User: The target is a NodB homology domain-containing protein from Bacteroidota.

Target sequence: MNKILLTFDVEEFDAAIEYGNNISLEEQLEVSTKGLLALQKMLDRLQVTSTIFTTGVYAMHNQSLIKELSLKHEIASHGMYHGSMDPKVDLAGSRKVLEEITGQTITGFRMARMMPIEEEDILKAGYVYNSSLNPTYIPGRYNHLDKPMTPFFENGVLNIPASVSPTLRIPLFWLAFKNFPLPLFKMLSLNALQENGFLNIYFHPWEFTDLSAYKMPGYVKKFSKGLLLERLETYLSWLKDKGEFITMNEYAKIFQ

Starting minibinder, 63 residues: MTKKEKLVLYLLKFISYFFKFLDYDKKHMHDGGAAEKKDDEMFEKFERMTKKFDRMFEDVRNS

Folding the sequences together gives this model.
Amino acid sequence: MNKILLTFDVEEFDAAIEYGNNISLEEQLEVSTKGLLALQKMLDRLQVTSTIFTTGVYAMHNQSLIKELSLKHEIASHGMYHGSMDPKVDLAGSRKVLEEITGQTITGFRMARMMPIEEEDILKAGYVYNSSLNPTYIPGRYNHLDKPMTPFFENGVLNIPASVSPTLRIPLFWLAFKNFPLPLFKMLSLNALQENGFLNIYFHPWEFTDLSAYKMPGYVKKFSKGLLLERLETYLSWLKDKGEFITMNEYAKIFQ
Amino acid sequence: MTKKEKLVLYLLKFISYFFKFLDYDKKHMHDGGAAEKKDDEMFEKFERMTKKFDRMFEDVRNS
Repeated sequence: MNKILLTFDVEEFDAAIEYGNNISLEEQLEVSTKGLLALQKMLDRLQVTSTIFTTGVYAMHNQSLIKELSLKHEIASHGMYHGSMDPKVDLAGSRKVLEEITGQTITGFRMARMMPIEEEDILKAGYVYNSSLNPTYIPGRYNHLDKPMTPFFENGVLNIPASVSPTLRIPLFWLAFKNFPLPLFKMLSLNALQENGFLNIYFHPWEFTDLSAYKMPGYVKKFSKGLLLERLETYLSWLKDKGEFITMNEYAKIFQ
Repeated sequence: MTKKEKLVLYLLKFISYFFKFLDYDKKHMHDGGAAEKKDDEMFEKFERMTKKFDRMFEDVRNS
């Protein structure tokens, strides 16, 4: 059965800072919360489950919402902070914070910006799976063409890569979703789902808000004012009969 | 070339251009000025390429 791993990176909206905006932590959290609330309503309408990788700092400021989401979605760690990582402290610390908030075991991790992190540190912090790899070449960001496109064990950690198209390794991530013509994204993502047996796609709740006030490139802000969430609902409605929506933790159990 | 072959070649050009402007943006983090204007011009070209892809795709689908 083909498995659909719908995932969201929930973090303080510090992407705006990278483009020269001055916004407080409070505003960063408010933007992400507005997007996450809108997303929650859409996912409820579709009756689909997802995996939410959240930073510890976001969850600490939004405990009731994260607890509520944990009843229907998997909660997993996006580290303690989106802008920094001390692997000896933050991997275990974020797991503990999220377990205290949800009352559930937290088994998964995704590194901010899909940056490299030592798998030994992930394992020592008690995580079961790592979803921090986009197995493609993105100029100016990373080159991972030498990595597998499908789940694999490395250094005792199960790695579940983000999806790419099978032949050309075209990334099927948040920037492709908003910037590619929708028929192209449907075709490429369906091919990945069918050939690899799974589709792992990711987005950020802050993308689902009005970004017009922020200095950011047009390709980052495309479909702001709720249009992106409408586009995602359309895509997910079409995707629902192509495979089974499952949490990443449940998918990881297949490999245990 | 056939319509499908032209579409495939255009798709490769489209993807290549998309990655070029992602790379440009990362290397030239904007806070205004000339870098921001160049980003807007590249994005506008990408939007035109997107519309052309849609027309080519429909032409293939209807043939």

What is the site like?

Expert: It spans target helices and loops, with a hydrophobic stretch around Leu175, Phe180, Pro181 and Leu184, plus Tyr19, Tyr219 and several charged residues. Two binder helices lie against it. All structures and changes in binding here come from computation, not measurement.

User: What happens with isoleucine in place of Leu11 and methionine in place of Phe57?

Expert: Leu11, in the binder's first helix, touches target Leu184; Phe57, in the second, touches target Pro183. Together the mutations are predicted to strengthen binding, and this becomes the current lead. Ile11 keeps its contact while Met57 only grazes its partner, so the gain is unexplained, and neither mutation can be credited alone.

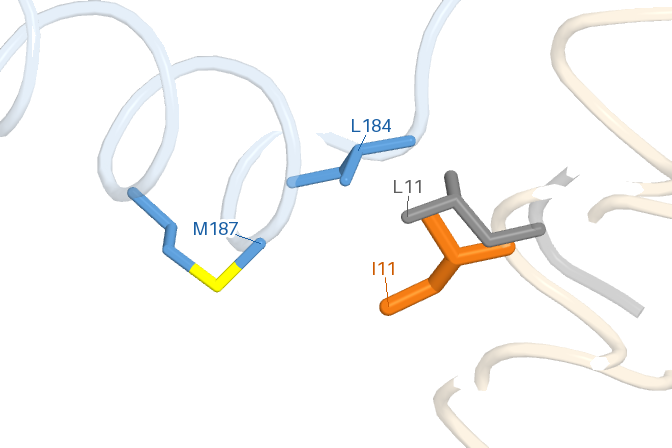
Isoleucine (orange) in place of Leu11 (gray), with target Leu184 and Met187 in blue. Each close-up shows one of several predicted models, with close polar atoms joined by dashes; the text goes by what most predictions agree on, which may be fewer bonds.

User: And arginine in place of Lys26?

Expert: This first-helix lysine rests against target Gly140 and Arg141. The variant is predicted to bind more weakly, so lysine stays. Arginine keeps both contacts but brings its positive charge close to that of target Arg141, probably causing repulsion.

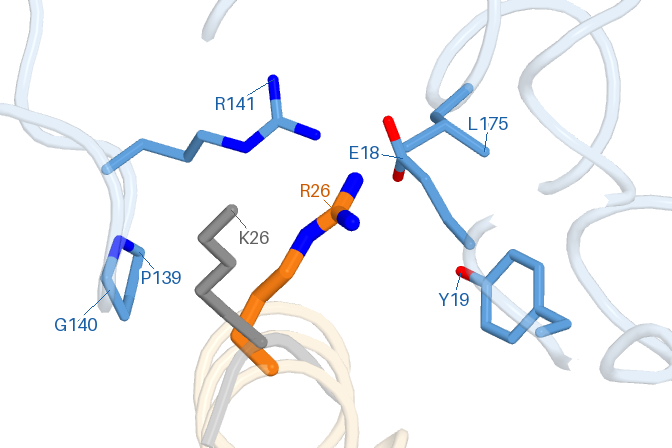
Arginine in place of Lys26, near target Pro139, Gly140 and Arg141.

User: What about leucine in place of Asp25?

Expert: Asp25, also in the first helix, hydrogen-bonds to target Tyr19 and Tyr219. The mutation is computed to be highly unfavorable and is dropped. No reliable bound arrangement emerges, but leucine's side chain cannot accept hydrogen bonds, which may explain the loss.

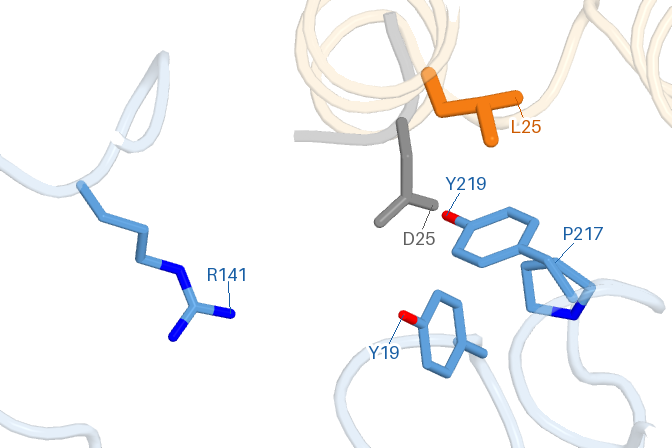
Leucine in place of Asp25, with target Tyr19 and Tyr219.

User: Glutamate in place of Asp54?

Expert: Asp54, in the second helix, hardly reaches target Pro181. This step is predicted to stabilize the complex and is kept. Glutamate settles against that proline, plausibly thanks to its extra methylene. Elsewhere, binder Met57 meets target Pro183, and binder Asp23 hydrogen-bonds to the backbone of target Gly140.

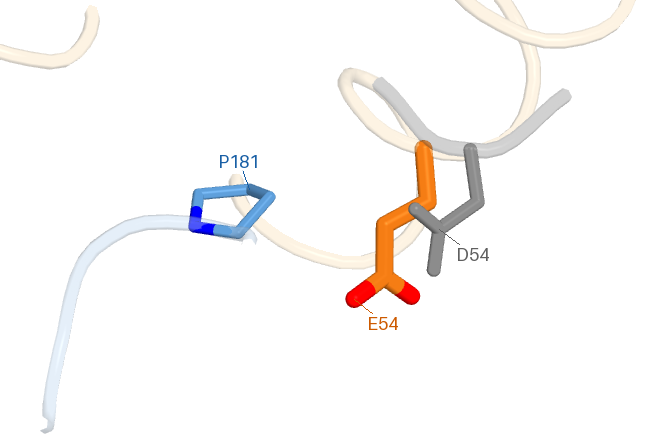
Glutamate in place of Asp54, beside target Pro181.

User: And glutamate in place of Asp40?

Expert: This second-helix aspartate has no lasting contact with the target. The variant is predicted to bind better and becomes the current lead. Glutamate makes no steady contact either; its greater preference for helices is one possible explanation.

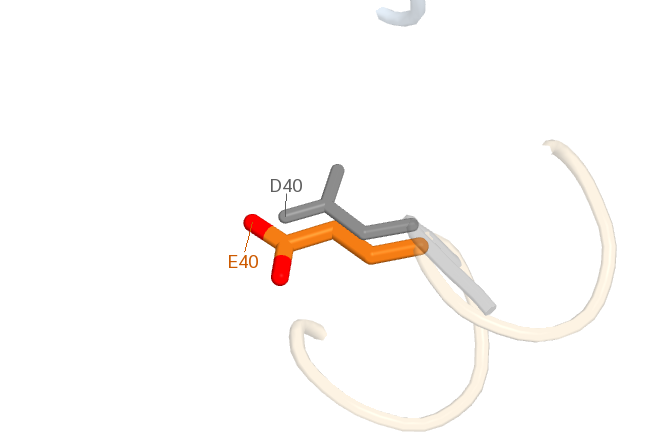
Glutamate in place of Asp40, with no target residue near enough to show.

User: What does tryptophan in place of Met29 do?

Expert: Met29, late in the first helix, lies against target Glu18 and Tyr19. The design is predicted to bind more tightly, so tryptophan is carried forward. It hydrogen-bonds to the backbone of target Tyr19 and touches target Tyr19, Lys215, Met216 and Pro217. Binder His30 also gains a hydrogen bond to the backbone of target Glu18. The indole likely suits this spot by combining a broad surface with a hydrogen-bond donor.

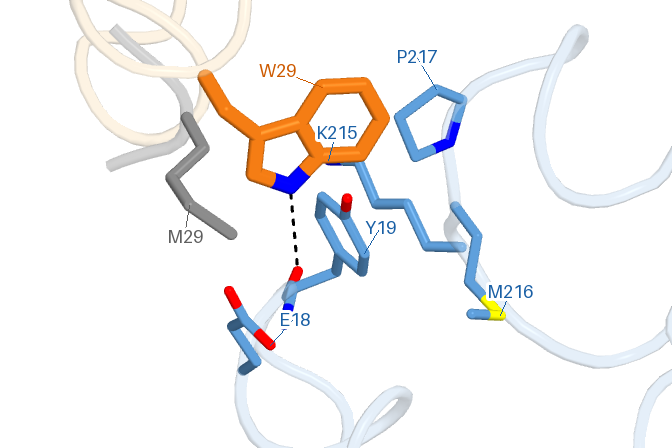
Tryptophan in place of Met29, among target Glu18, Tyr19, Lys215, Met216 and Pro217.

User: Proline in place of Trp29?

Expert: Trp29 bridges target Tyr19 and the target loop from Lys215 to Pro217. Proline is predicted to weaken binding and is not kept. It has no steady target contact, and binder His30 loses its hydrogen bond, so the missing bridge is a likely cause.

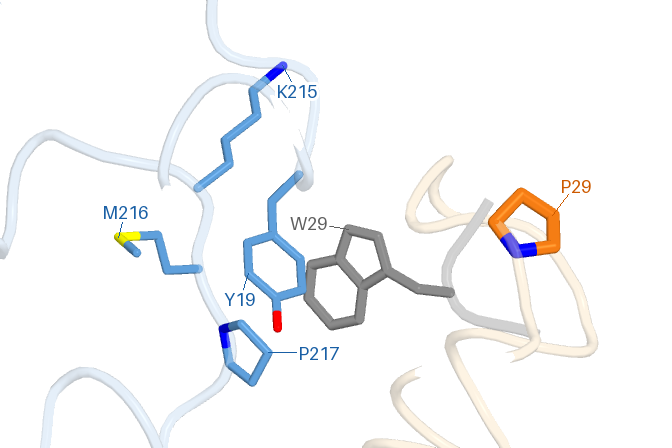
Proline in place of Trp29, with target Tyr19, Lys215, Met216 and Pro217.

User: Lysine in place of Trp29?

Expert: Compared with the current lead and its tryptophan bridge, this variant is predicted to bind much worse, and is set aside. Lysine forms a salt bridge with target Glu18 and touches target Tyr19, which apparently cannot replace the loop contacts and backbone hydrogen bond.

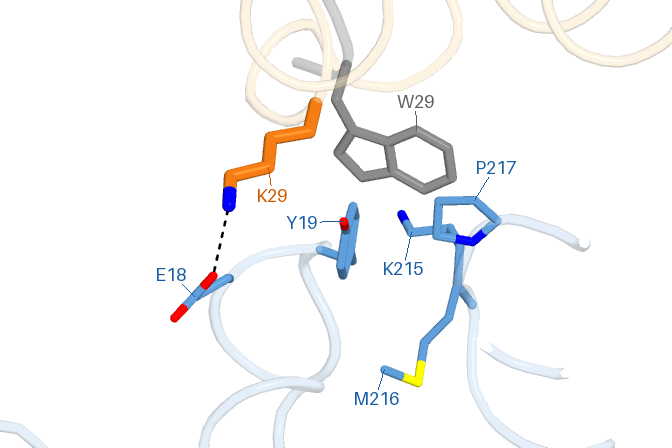
Lysine in place of Trp29, with target Glu18, Tyr19 and Lys215.

User: Leucine in place of Trp29?

Expert: This replaces the same bridging residue. It is predicted to destabilize the complex greatly, so tryptophan remains. Leucine touches only target Tyr19, suggesting that hydrophobicity alone is insufficient. The contacts do not explain why leucine and lysine fare worse than proline.

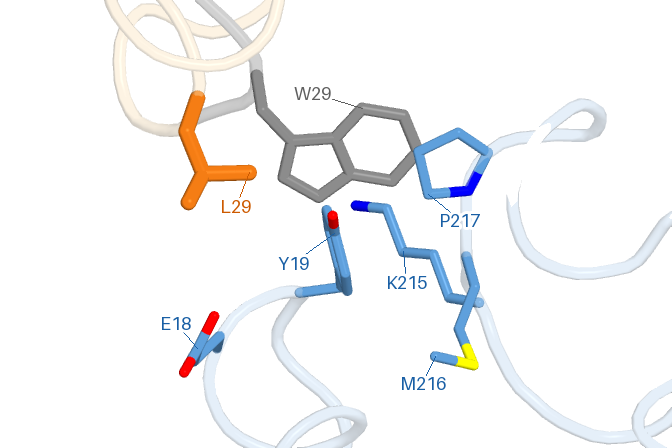
Leucine in place of Trp29, with target Tyr19, Met216 and Pro217.

User: What about alanine in place of Leu22?

Expert: Leu22, in the first helix, sits against target Leu175 and Tyr219. The variant is predicted to bind far more weakly and is discarded. Alanine reaches only the tyrosine, and binder Phe18, Phe19 and Asp23 lose contacts too. A methyl group probably fills too little space.

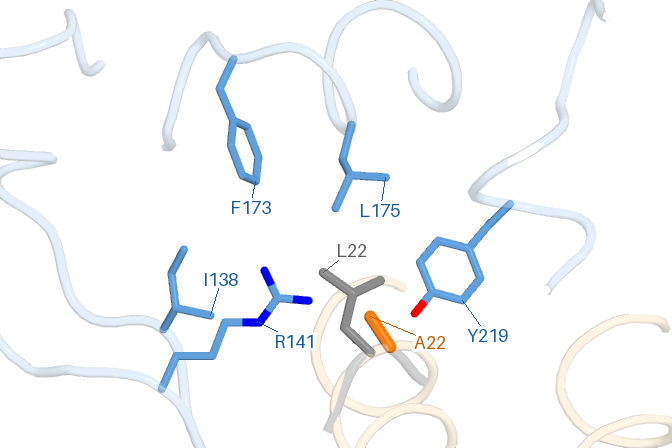
Alanine in place of Leu22, with target Phe173, Leu175 and Tyr219.

User: Tryptophan in place of Leu22?

Expert: The starting point is again leucine against target Leu175 and Tyr219. The mutation is computed to be unfavorable, leaving the current lead unchanged. Tryptophan keeps both partners and adds target Ile138, Arg141 and Phe173, but binder Phe18, Phe19 and Asp23 lose contacts. Its bulk may displace those neighbors.

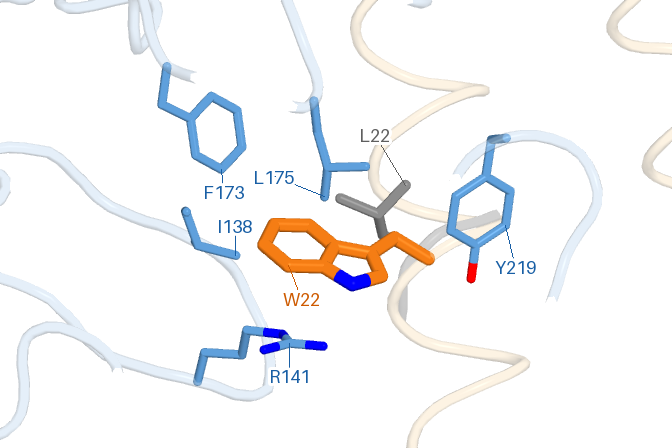
Tryptophan in place of Leu22, among target Ile138, Arg141, Phe173, Leu175 and Tyr219.

User: Proline in place of Leu22?

Expert: Leucine's contacts with target Leu175 and Tyr219 are still the reference. This step is predicted to weaken binding sharply and is dropped. Proline meets target Ile138 and Pro139 instead. Lacking a backbone NH, it probably distorts the helix.

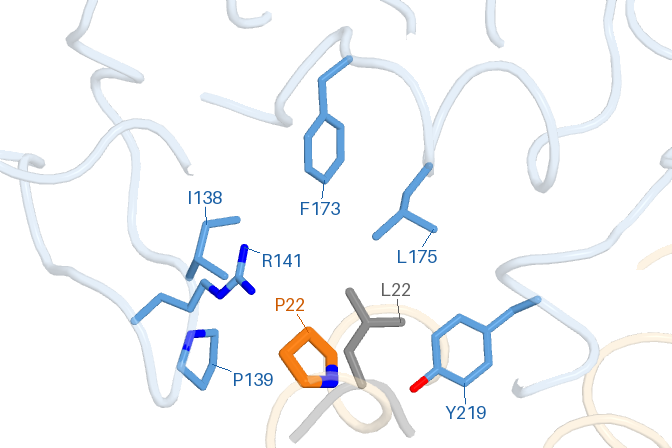
Proline in place of Leu22, with target Ile138, Pro139, Leu175 and Tyr219.

User: How about leucine in place of Phe14 together with isoleucine in place of Leu22?

Expert: Phe14, in the first helix, touches target Phe180 and Pro181, and Leu22 touches target Leu175 and Tyr219. Predicted binding is about unchanged, so the current lead stands. Leu14 retains only the proline contact and Ile22 only the tyrosine. Medium hydrophobic bulk at position 22 may therefore matter more than reaching target Leu175, though the pairing hides each mutation's own effect.

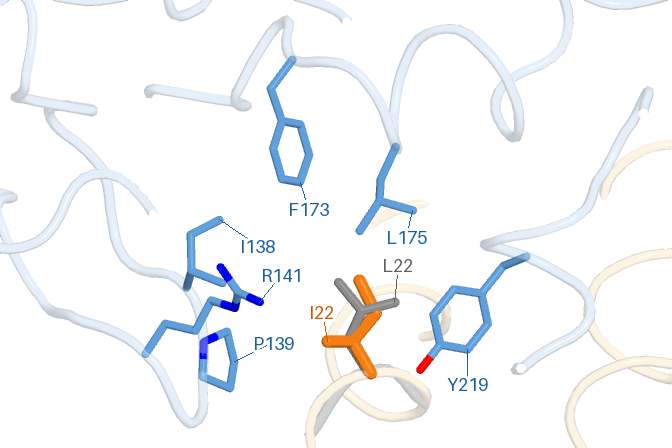
Isoleucine in place of Leu22, with target Phe173, Leu175 and Tyr219.

User: Leucine in place of Phe53?

Expert: Phe53, in the second helix, leans on target Pro181 and Leu184. The mutation is computed to be favorable and joins the current lead. Leucine keeps the proline contact, while binder Met57 shifts from target Pro181 to Leu184. The smaller side chain may let that methionine settle better.

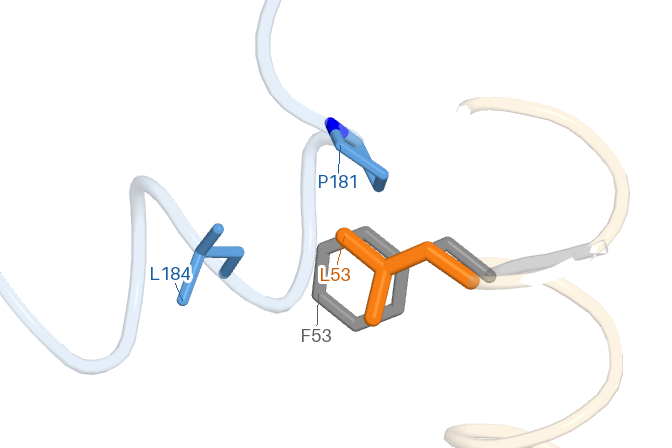
Leucine in place of Phe53, beside target Pro181 and Leu184.

User: Arginine in place of Ile11?

Expert: Ile11 rests on target Leu184. The variant is predicted to bind much more weakly, so isoleucine stays. Arginine touches target Met187 instead, and its charge is probably ill suited to this hydrophobic patch.

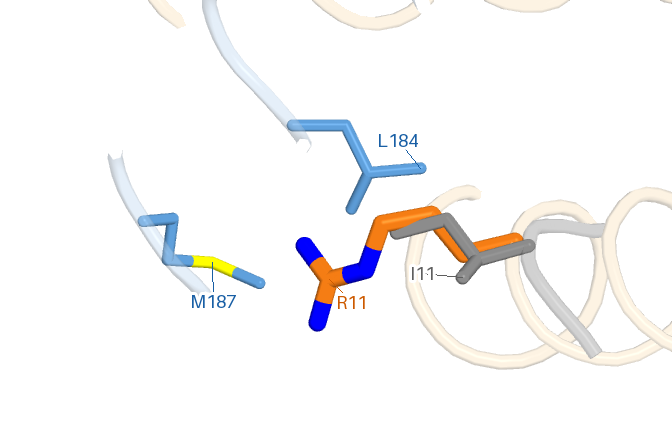
Arginine in place of Ile11, with target Leu184 and Met187.

User: Which design comes out best overall?

Expert: The one carrying Ile11, Trp29, Glu40, Leu53, Glu54 and Met57. It is predicted to bind far more tightly than the start, with a confidently modelled interface.

Its sequence: MTKKEKLVLYILKFISYFFKFLDYDKKHWHDGGAAEKKDEEMFEKFERMTKKLERMMEDVRNS

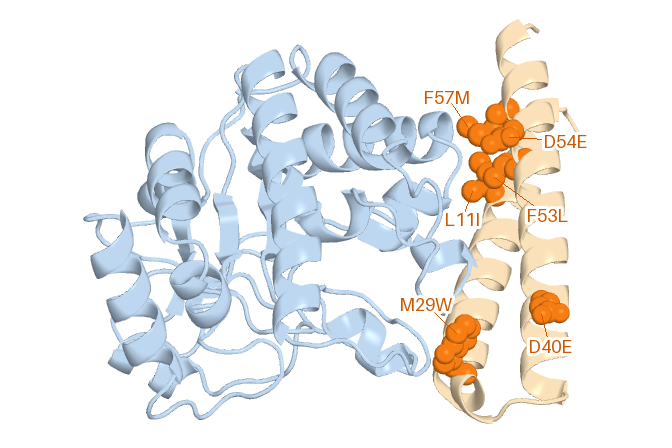
The final complex, with the target pale blue, the binder pale orange and side chains that differ from the start as orange spheres.

User: What does this target want from a binder?

Expert: The predictions favor a hydrophobic first-helix face, with binder Ile11, Phe14, Ile15, Phe18 and Phe19 covering the target's nonpolar stretch. They favor a medium aliphatic residue at binder position 22, aspartate at 25 to hydrogen-bond with target Tyr219, and tryptophan at 29 to span target Tyr19 and the loop around Met216. In the second helix, they prefer leucine at 53 and glutamate at 54 against target Pro181, plus glutamate at 40 away from the interface.

They disfavor arginine at binder positions 11 and 26, leucine at 25, a tiny, very bulky or helix-breaking residue at 22, and trading Trp29 for proline, lysine or leucine.